The target is D,D-heptose 1,7-bisphosphate phosphatase from Glaciecola sp.

Target sequence: MSLYMTKRALFLDRDGIINKDYGYVIDASEFVFCEGIFELVKEANQLGLLVIVVTNQSGIARGYYSEEQFLLLSDWMKSQFARQQAIINDVFYCPHHPTHGDSEYTRICDCRKPETGMFISAKKKYAIDLSTSIMVGDKNSDMKAGLNAGIKNNYWLDHSSTIKSMNIVNSNNASIKIIQSLAEVVLSN

Starting binder: MSFREMREELFQAFLRFMQPKKDEIEALRKRFGNIPAVQLLDSGLQEFAAKFMEVLLELPDDPDER

Computed backbone of the complex, before any changes:
């Protein structure tokens, strides 16, 4: 057993997992919470998992909104969870895009999913054991980022709702579980 | 067609391929138990799924992807 305490985290994508993905969501009036998200975060809190958002926000690089606007929305989002007695512990974001825009945000980076930089930053800040942590996303890049970060339990929310849940385990004993509802996420060991 | 659209089409085709085979294996397991033949069908399908997912996740990104 480790002699220092490490923590488990629930890593959440934002668009498509916390809020409906209407594209470049920046106003609270556009921010529609997904079914089951408050219950999922509350369950994570009760089990002692840190809840960490990891989100690509290329709207900043594209000039559609500012980093300040994103941070204000993020604070508002966290306050909405708090009103539901649920806590988002931190928000990590990538403001970059490799080719769009013509600003300091237009560049190749190590934080834009499927790169792992946001997960590594969260690990360093909170002493997270990624192998016992959980990633929930709805895109190819979310699954690739989670796997590459060493997360063993990854959930792919399929918005089409056309199949029963399916578990896929790779040669490194890491899983992608394809689910139709956030209620299908299992946070307990 | 973009790489994103191709990935989505392949992902949905994979799900449609997998679901009836998983259902059939479970029906065989319920009827005959977890005998070696059923185990082989299940492990073979699991290995295929893992490899297909690996290939799907390695498809290139679009320059325009959000």
């Amino acid at each position: 057993m480790s002699l220092y305490m490490t923590k488990r985290a629930l890593f959440l994508d934002r668009d498509g997992i916390i809020n409906k993905d209407y594209g470049y969501v920046i106003d609270a009036s556009e921010f529609v919470f997904c079914e089951g998200i408050f219950e999922l975060v509350k369950e994570a809190n009760q089990l002692g998992l840190l809840v960490i958002v990891v989100t690509n926000q290329s709207g900043i690089a594209r000039g559609y909104y500012s980093e300040e606007q994103f941070l204000l929305l993020s604070d508002w989002m966290k306050s909405q969870f708090a009103r539901q007695q649920a806590i988002i512990n931190d928000v990590f974001y990538c403001p970059h895009h490799p080719t769009h825009g013509d600003s300091e945000y237009t560049r190749i980076c190590d934080c834009r999913k499927p790169e792992t930089g946001m997960f590594i930053s969260a690990k360093k800040k909170y002493a997270i054991d990624l192998s016992t942590s959980i990633m929930v996303g709805d895109k190819n890049s979310d699954m690739k980022a989670g796997l590459n970060a060493g997360i063993k339990n990854n959930y792919w929310l399929d918005h089409s709702s056309t199949i029963k849940s399916m578990n896929i385990v790779n040669s490194n004993n890491a899983s992608i579980k394809i689910i139709q509802s956030l209620a299908e996420v299992v946070l307990s060991n | 067609m973009s790489f994103r659209e191709m990935r989505e089409e392949l992902f949905q085709a994979f799900l449609r391929f997998m679901q009836p085979k998983k259902d059939e294996i479970e029906a065989l397991r319920k009827r005959f138990g977890n005998i070696p033949a059923v185990q082989l069908l299940d492990s073979g399908l699991q290995e295929f799924a893992a490899k297909f997912m690996e290939v799907l996740l390695e498809l290139p990104d679009d320059p325009d992807e959000r």

All structures and binding changes described here are computational predictions, not measurements.

## Variant 1: F14R

With F14R in helix 1 of the starting binder, the first parent, the modelled interface deteriorates sharply. F14 packs against target I168, whereas the arginine variant cannot be placed reliably on the target. A charged group is probably ill suited to this nonpolar surface.

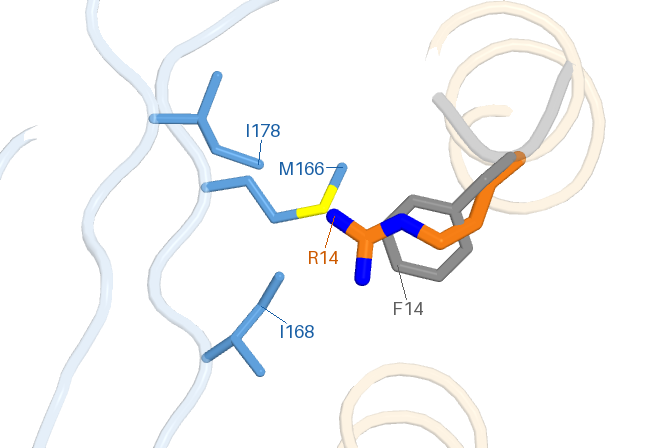
F14R overlaid on the parent's pose near target M166, I168 and I178, with the old side chain gray, the new one orange and target residues blue. Throughout, dashed lines are the polar contacts of just the one model drawn; only those that persist from model to model count as bonds in the text.

## Variant 2: F11A

The helix 1 mutation F11A causes a large deterioration in the modelled interface. F11 rests on target W156 and I178, while alanine keeps no stable contact. A new hydrogen bond from binder Q12 to target T162 apparently cannot replace the ring's packing.

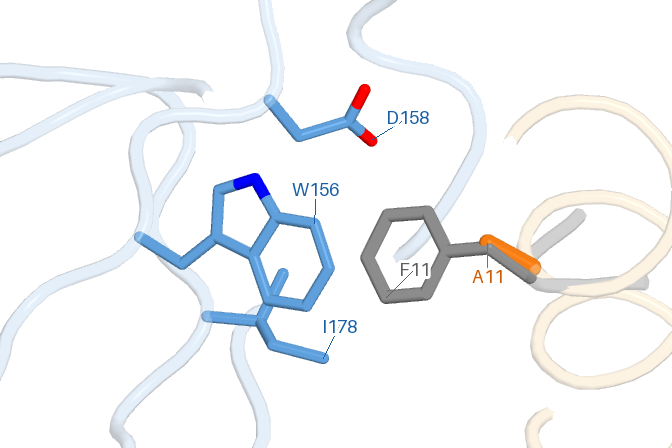
F11A beside target W156, D158 and I178.

## Variant 3: R7P and L57F

R7P in helix 1 is paired with L57F in helix 2, and the modelled interface deteriorates greatly. Proline nearly abandons the arginine's contact with target N140. F57 keeps target N140 and M143 and adds K144, L147, W156 and I176, but binder M53 loses target I176, and binder D61 replaces E58 in the salt bridge to target K144. Crowding by the ring or helix disruption by proline could be responsible.

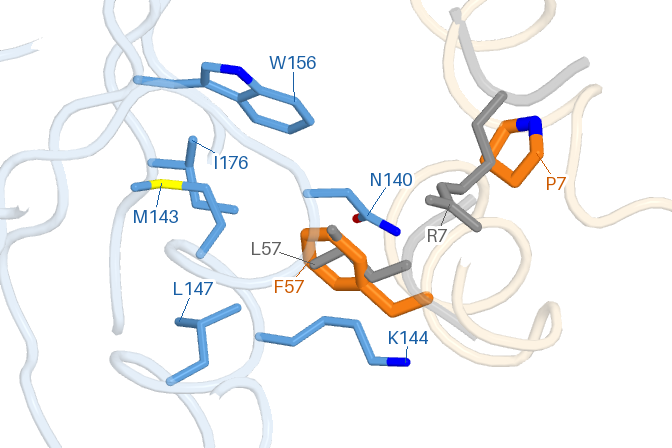
L57F and R7P with target N140, M143, K144, W156 and I176.

## Variant 4: L15F and L57F

Combining L15F in helix 1 with L57F makes the modelled interface much worse. In the parent, L15 sits against target I163, M166 and I178, and L57 against target N140 and M143. The variant has no dependable binding arrangement, perhaps because one or both sites fit leucine better than a bulky ring.

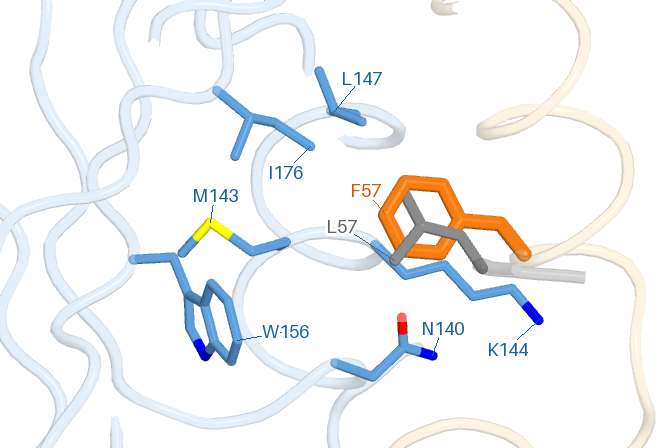
L57F near target N140, M143 and L147.

## Variant 5: A49F and D64Q

When A49F in helix 2 accompanies D64Q in the C-terminal loop, the modelled interface deteriorates severely. A49 touches target I168, and D64 hydrogen-bonds to target R62 and H100. Phenylalanine may overfill the alanine's space, but the variant's placement is too uncertain to tell.

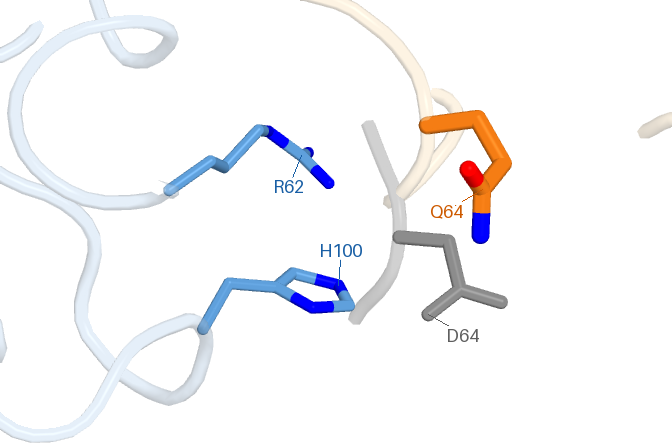
D64Q with target R62 and H100.

## Variant 6: F11Y

F11Y adds a hydroxyl to the ring, and the modelled interface deteriorates. Tyrosine retains target W156 but loses I178, while binder L57 gains a backbone hydrogen bond to target K144. The setback is smaller than with alanine, suggesting that the ring is useful here but a polar tip is unwelcome.

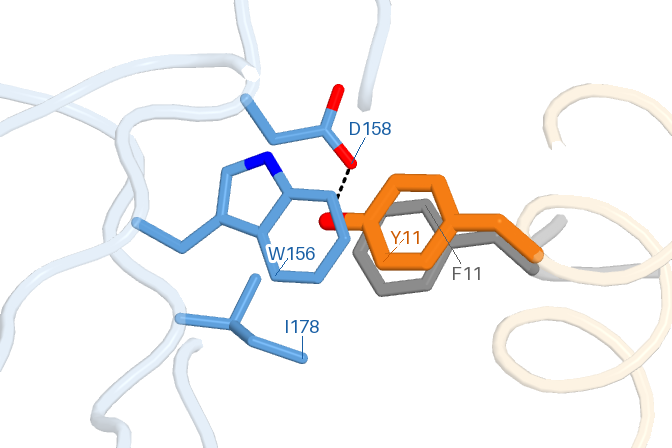
F11Y beside target W156, D158 and I178.

## Variant 7: R7E and L57N

R7E and L57N together bring a steep decline in the modelled interface. Both original residues contact target N140, and L57 also meets target M143; the variant yields no trustworthy complex. The charge reversal, the loss of leucine's hydrophobic surface or both may account for this.

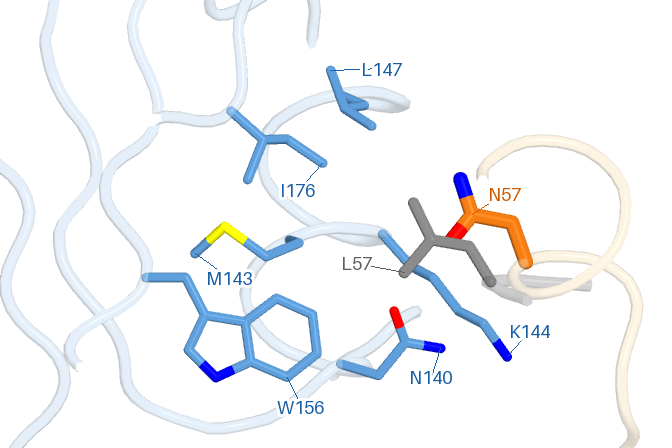
L57N near target N140, M143 and L147.

## Variant 8: M18V and D23E

With M18V and D23E, both in helix 1, the modelled interface deteriorates. V18 still meets target M166, now joined by binder Q19, and E23 preserves the salt bridge to target K164. The contacts do not explain the decline, although valine is shorter than methionine and less favorable in helices.

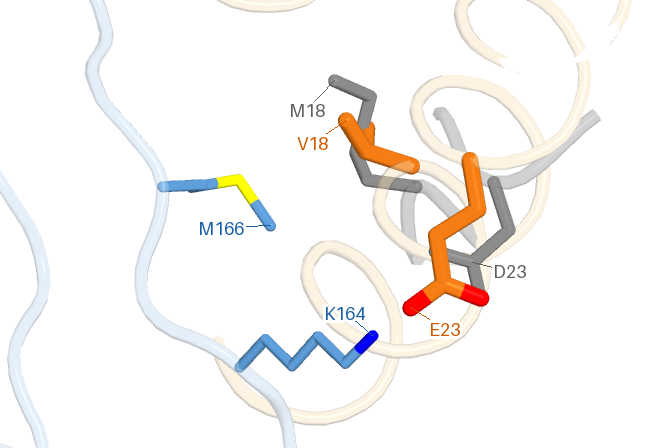
M18V and D23E with target K164 and M166.

## Variant 9: K22L and E58Y

K22L in helix 1 and E58Y in helix 2 leave the modelled interface far poorer. Leucine keeps the lysine's contact with target M166, but tyrosine merely lies against target K144, where glutamate forms a salt bridge. Losing that charge pair is a plausible cause, though contacts with target M143 and H97 also disappear.

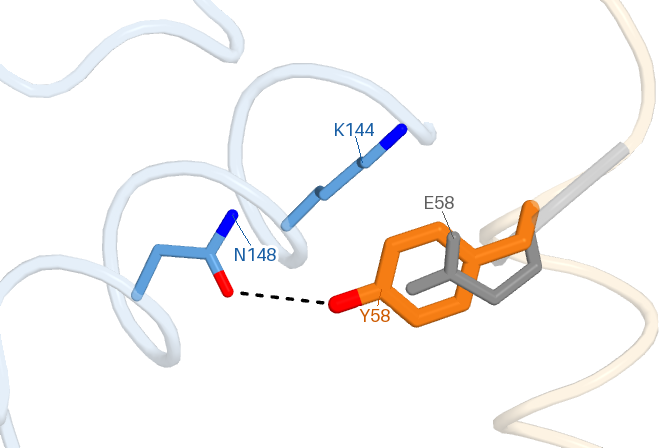
E58Y beside target K144 and N148.

## Variant 10: L56M and E65L

This variant carries L56M in helix 2 and E65L in the terminal loop, and its modelled interface deteriorates. Methionine, like leucine, only grazes target N140. L65 retains the backbone hydrogen bonds to target R62, H97 and R112, but removing an acid from these basic surroundings may be costly. Elsewhere, contacts with target M143 and S58 are lost.

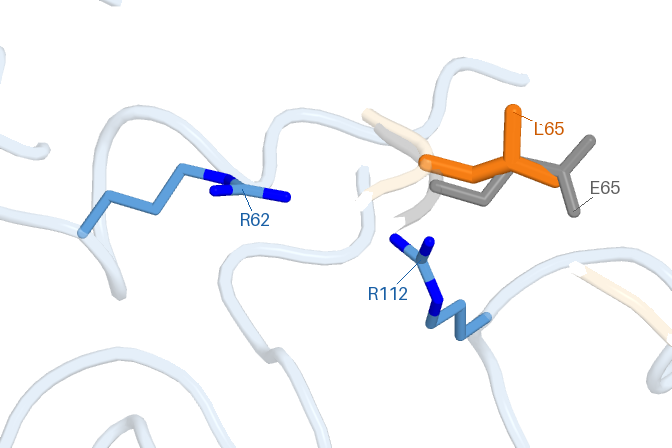
E65L with target R62 and R112.

## Variant 11: L57N and E65S

Under L57N and E65S, the modelled interface deteriorates sharply. No reliable pose shows what becomes of the leucine's packing on target N140 and M143, or of the loop's backbone bonds. Both variants containing L57N fare badly, hinting at a need for a nonpolar residue, but neither isolates it.

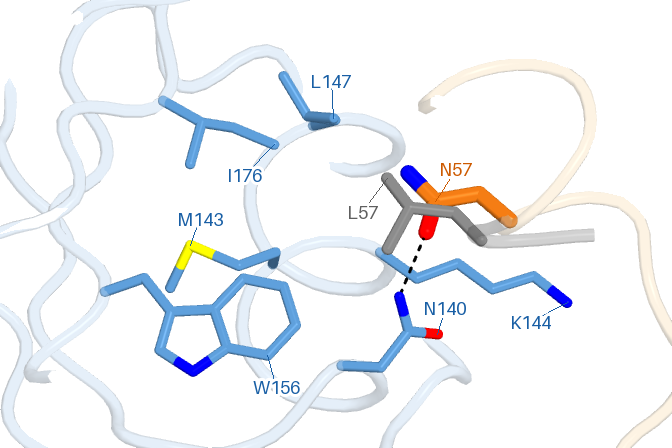
L57N near target N140, M143 and W156.

## Variant 12: A50L

A50L enlarges a helix 2 side chain and worsens the modelled interface. Alanine only brushes target I168, V169 and N170. Leucine packs against I168 and N170, while binder L57 loses target M143. The extra bulk may shift the helix enough to outweigh the added packing.

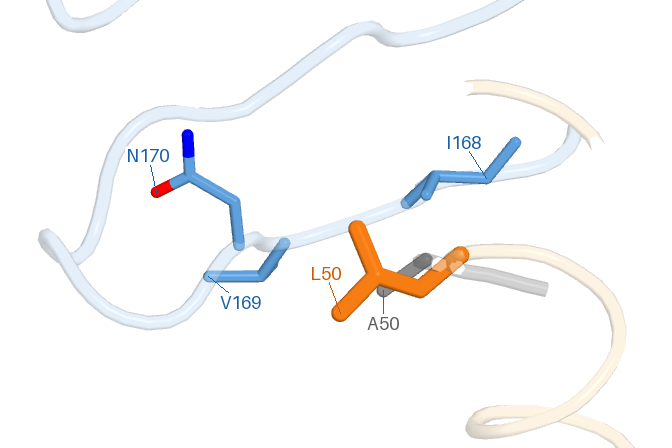
A50L beside target I168, V169 and N170.

## Variant 13: L56H and D61R

With L56H in helix 2 and D61R in the terminal loop, the modelled interface improves. L56 scarcely reaches target N140 and W156, whereas histidine packs against N140 and hydrogen-bonds to it through both side chain and backbone. D61 lightly touches target P114, and its replacement lies near target R112, a potentially repulsive pairing.

The histidine's polar match to the target's amide is the likelier benefit, although the mutations are not tested apart. The gain comes despite binder L57 losing target M143 and binder D64 losing its bond to target H100. This variant becomes the parent.

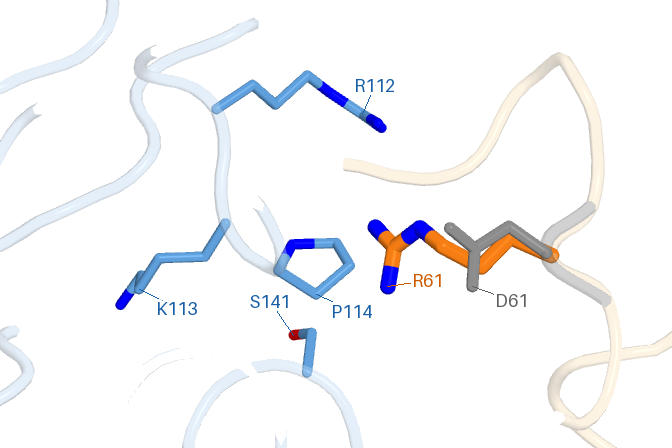
D61R with target R112, K113, P114 and S141.

## Variant 14: Q19Y

Q19Y, in helix 1 of the new parent, greatly degrades the modelled interface. Glutamine contacts target I163 and K164 and hydrogen-bonds to the K164 backbone. Tyrosine keeps these interactions and extends to target S165 and M166, but binder L15 loses target I178. The ring may gain its contacts at the expense of neighboring hydrophobic packing.

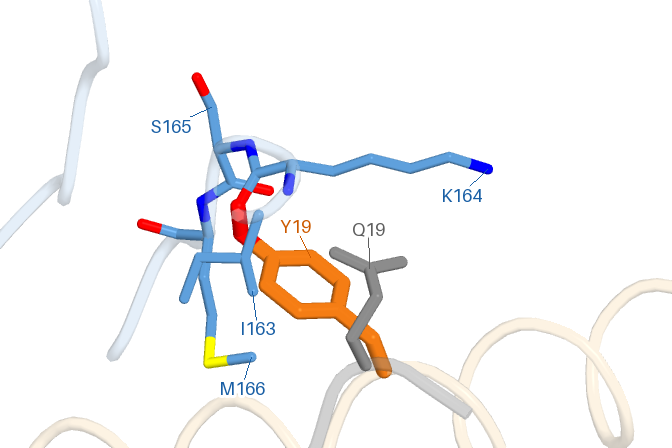
Q19Y alongside target I163, K164, S165 and M166.

## Variant 15: F14I

After F14I, the modelled interface deteriorates. Isoleucine fails to maintain the ring's contact with target I168, and binder H56 loses a hydrogen bond to target N140, though binder D64 regains one to target H100. Together with F14R, this suggests that the position needs reach as well as hydrophobicity.

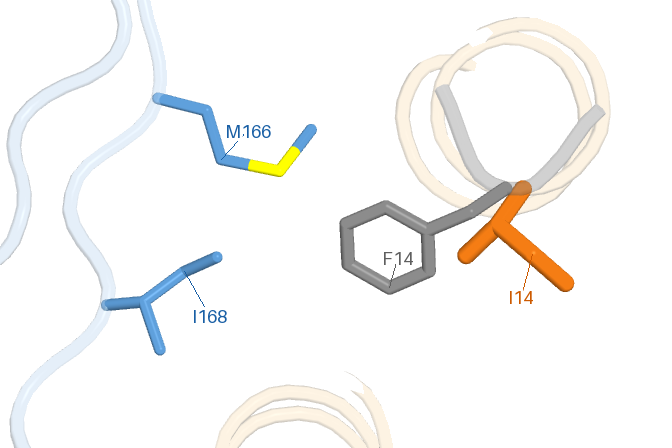
F14I near target M166 and I168.

## Variant 16: L15F and D23Y

Pairing L15F with D23Y in helix 1 produces a large deterioration in the modelled interface. F15 keeps target I163 and M166 but loses I178. Y23 trades the salt bridge to target K164 for a hydrogen bond and packing, and binder Q12 loses a hydrogen bond to target D158. Poorer fit and lost charge pairing may both contribute.

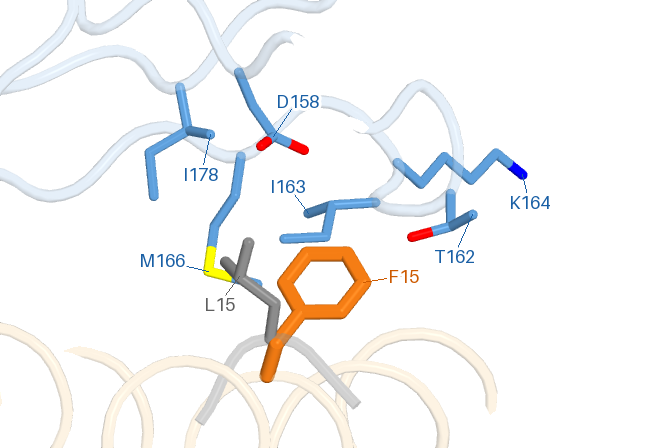
L15F with target I163, M166 and I178.

## Variant 17: R66D

R66D reverses the charge of the binder's last side chain, and the modelled interface improves. Arginine forms a salt bridge with target D21. Aspartate instead pairs with target R62 and hydrogen-bonds to target Y24 and S58, keeping the Y24 packing and the backbone bond to target R112.

A short carboxylate appears to suit this cluster of hydroxyl and basic groups. The loop's other backbone bonds partly rearrange, and binder L57 recovers target M143. R66D joins L56H and D61R in the parent.

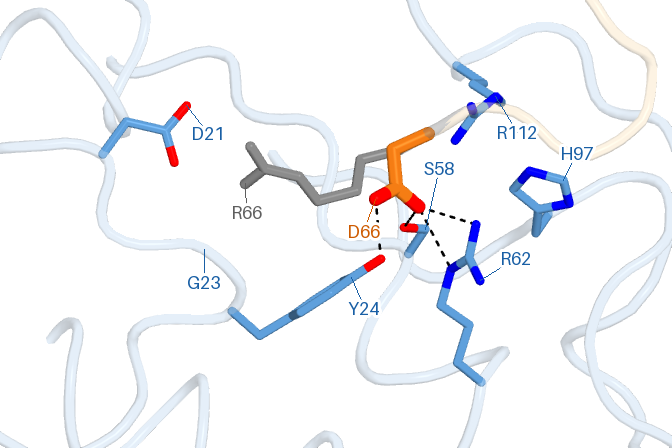
R66D among target D21, Y24, S58, R62 and R112.

## Variant 18: N34D

N34D, in a binder loop, leaves the modelled interface essentially unchanged. Neither residue makes lasting contact with the target, which probably explains why the added charge matters little. The mutation is not kept.

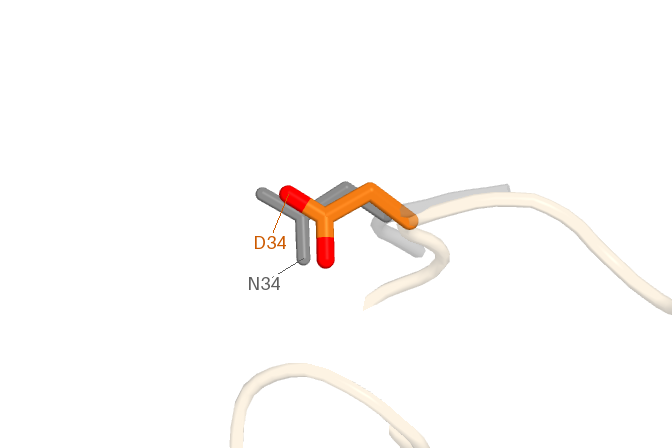
N34D, with no target residue close enough to be drawn.

## Final design and target preferences

The best design carries L56H, D61R and R66D, and its modelled interface improves on that of the starting binder.

Final sequence: MSFREMREELFQAFLRFMQPKKDEIEALRKRFGNIPAVQLLDSGLQEFAAKFMEVHLELPRDPDED

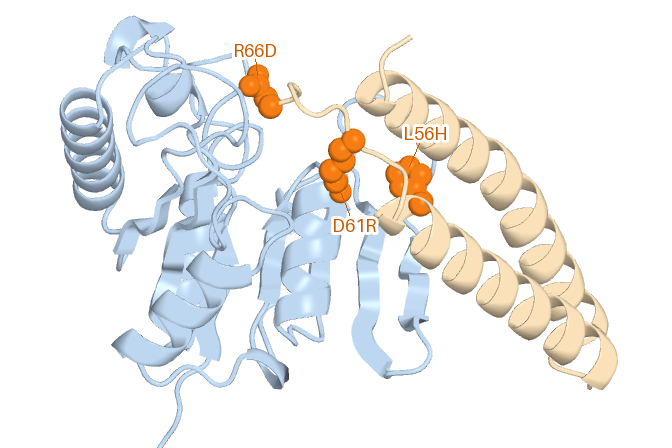
The final complex, with the target pale blue, the binder pale orange and side chains that differ from the start as orange spheres.

The predictions favor a closely fitted hydrophobic face against target W156, I163, M166, I168, I176 and I178. The clearest preferences are for phenylalanine at binder positions 11 and 14. Binder L15, M18, A49 and M53 complete this face, with L57 beside it, although these are changed only in pairs or, for M53, not at all.

Around that face, the predictions favor matched polar groups: glutamine at binder position 19 for the target K164 backbone, acids at 23 and 58 for target K164 and K144, and probably histidine at 56 for target N140. The terminal loop attaches largely through backbone hydrogen bonds and does better with aspartate at 66, facing target Y24, S58 and R62.

The changes to avoid, by these predictions, are smaller or more polar residues at binder positions 11 and 14 and extra bulk at 19 or 50. Paired mutations also caution against aromatic rings at 15, 49 or 57, asparagine at 57, and loss of the acids at 23, 58 or 65. Added contacts alone do not ensure better predicted binding, especially where they disturb existing packing.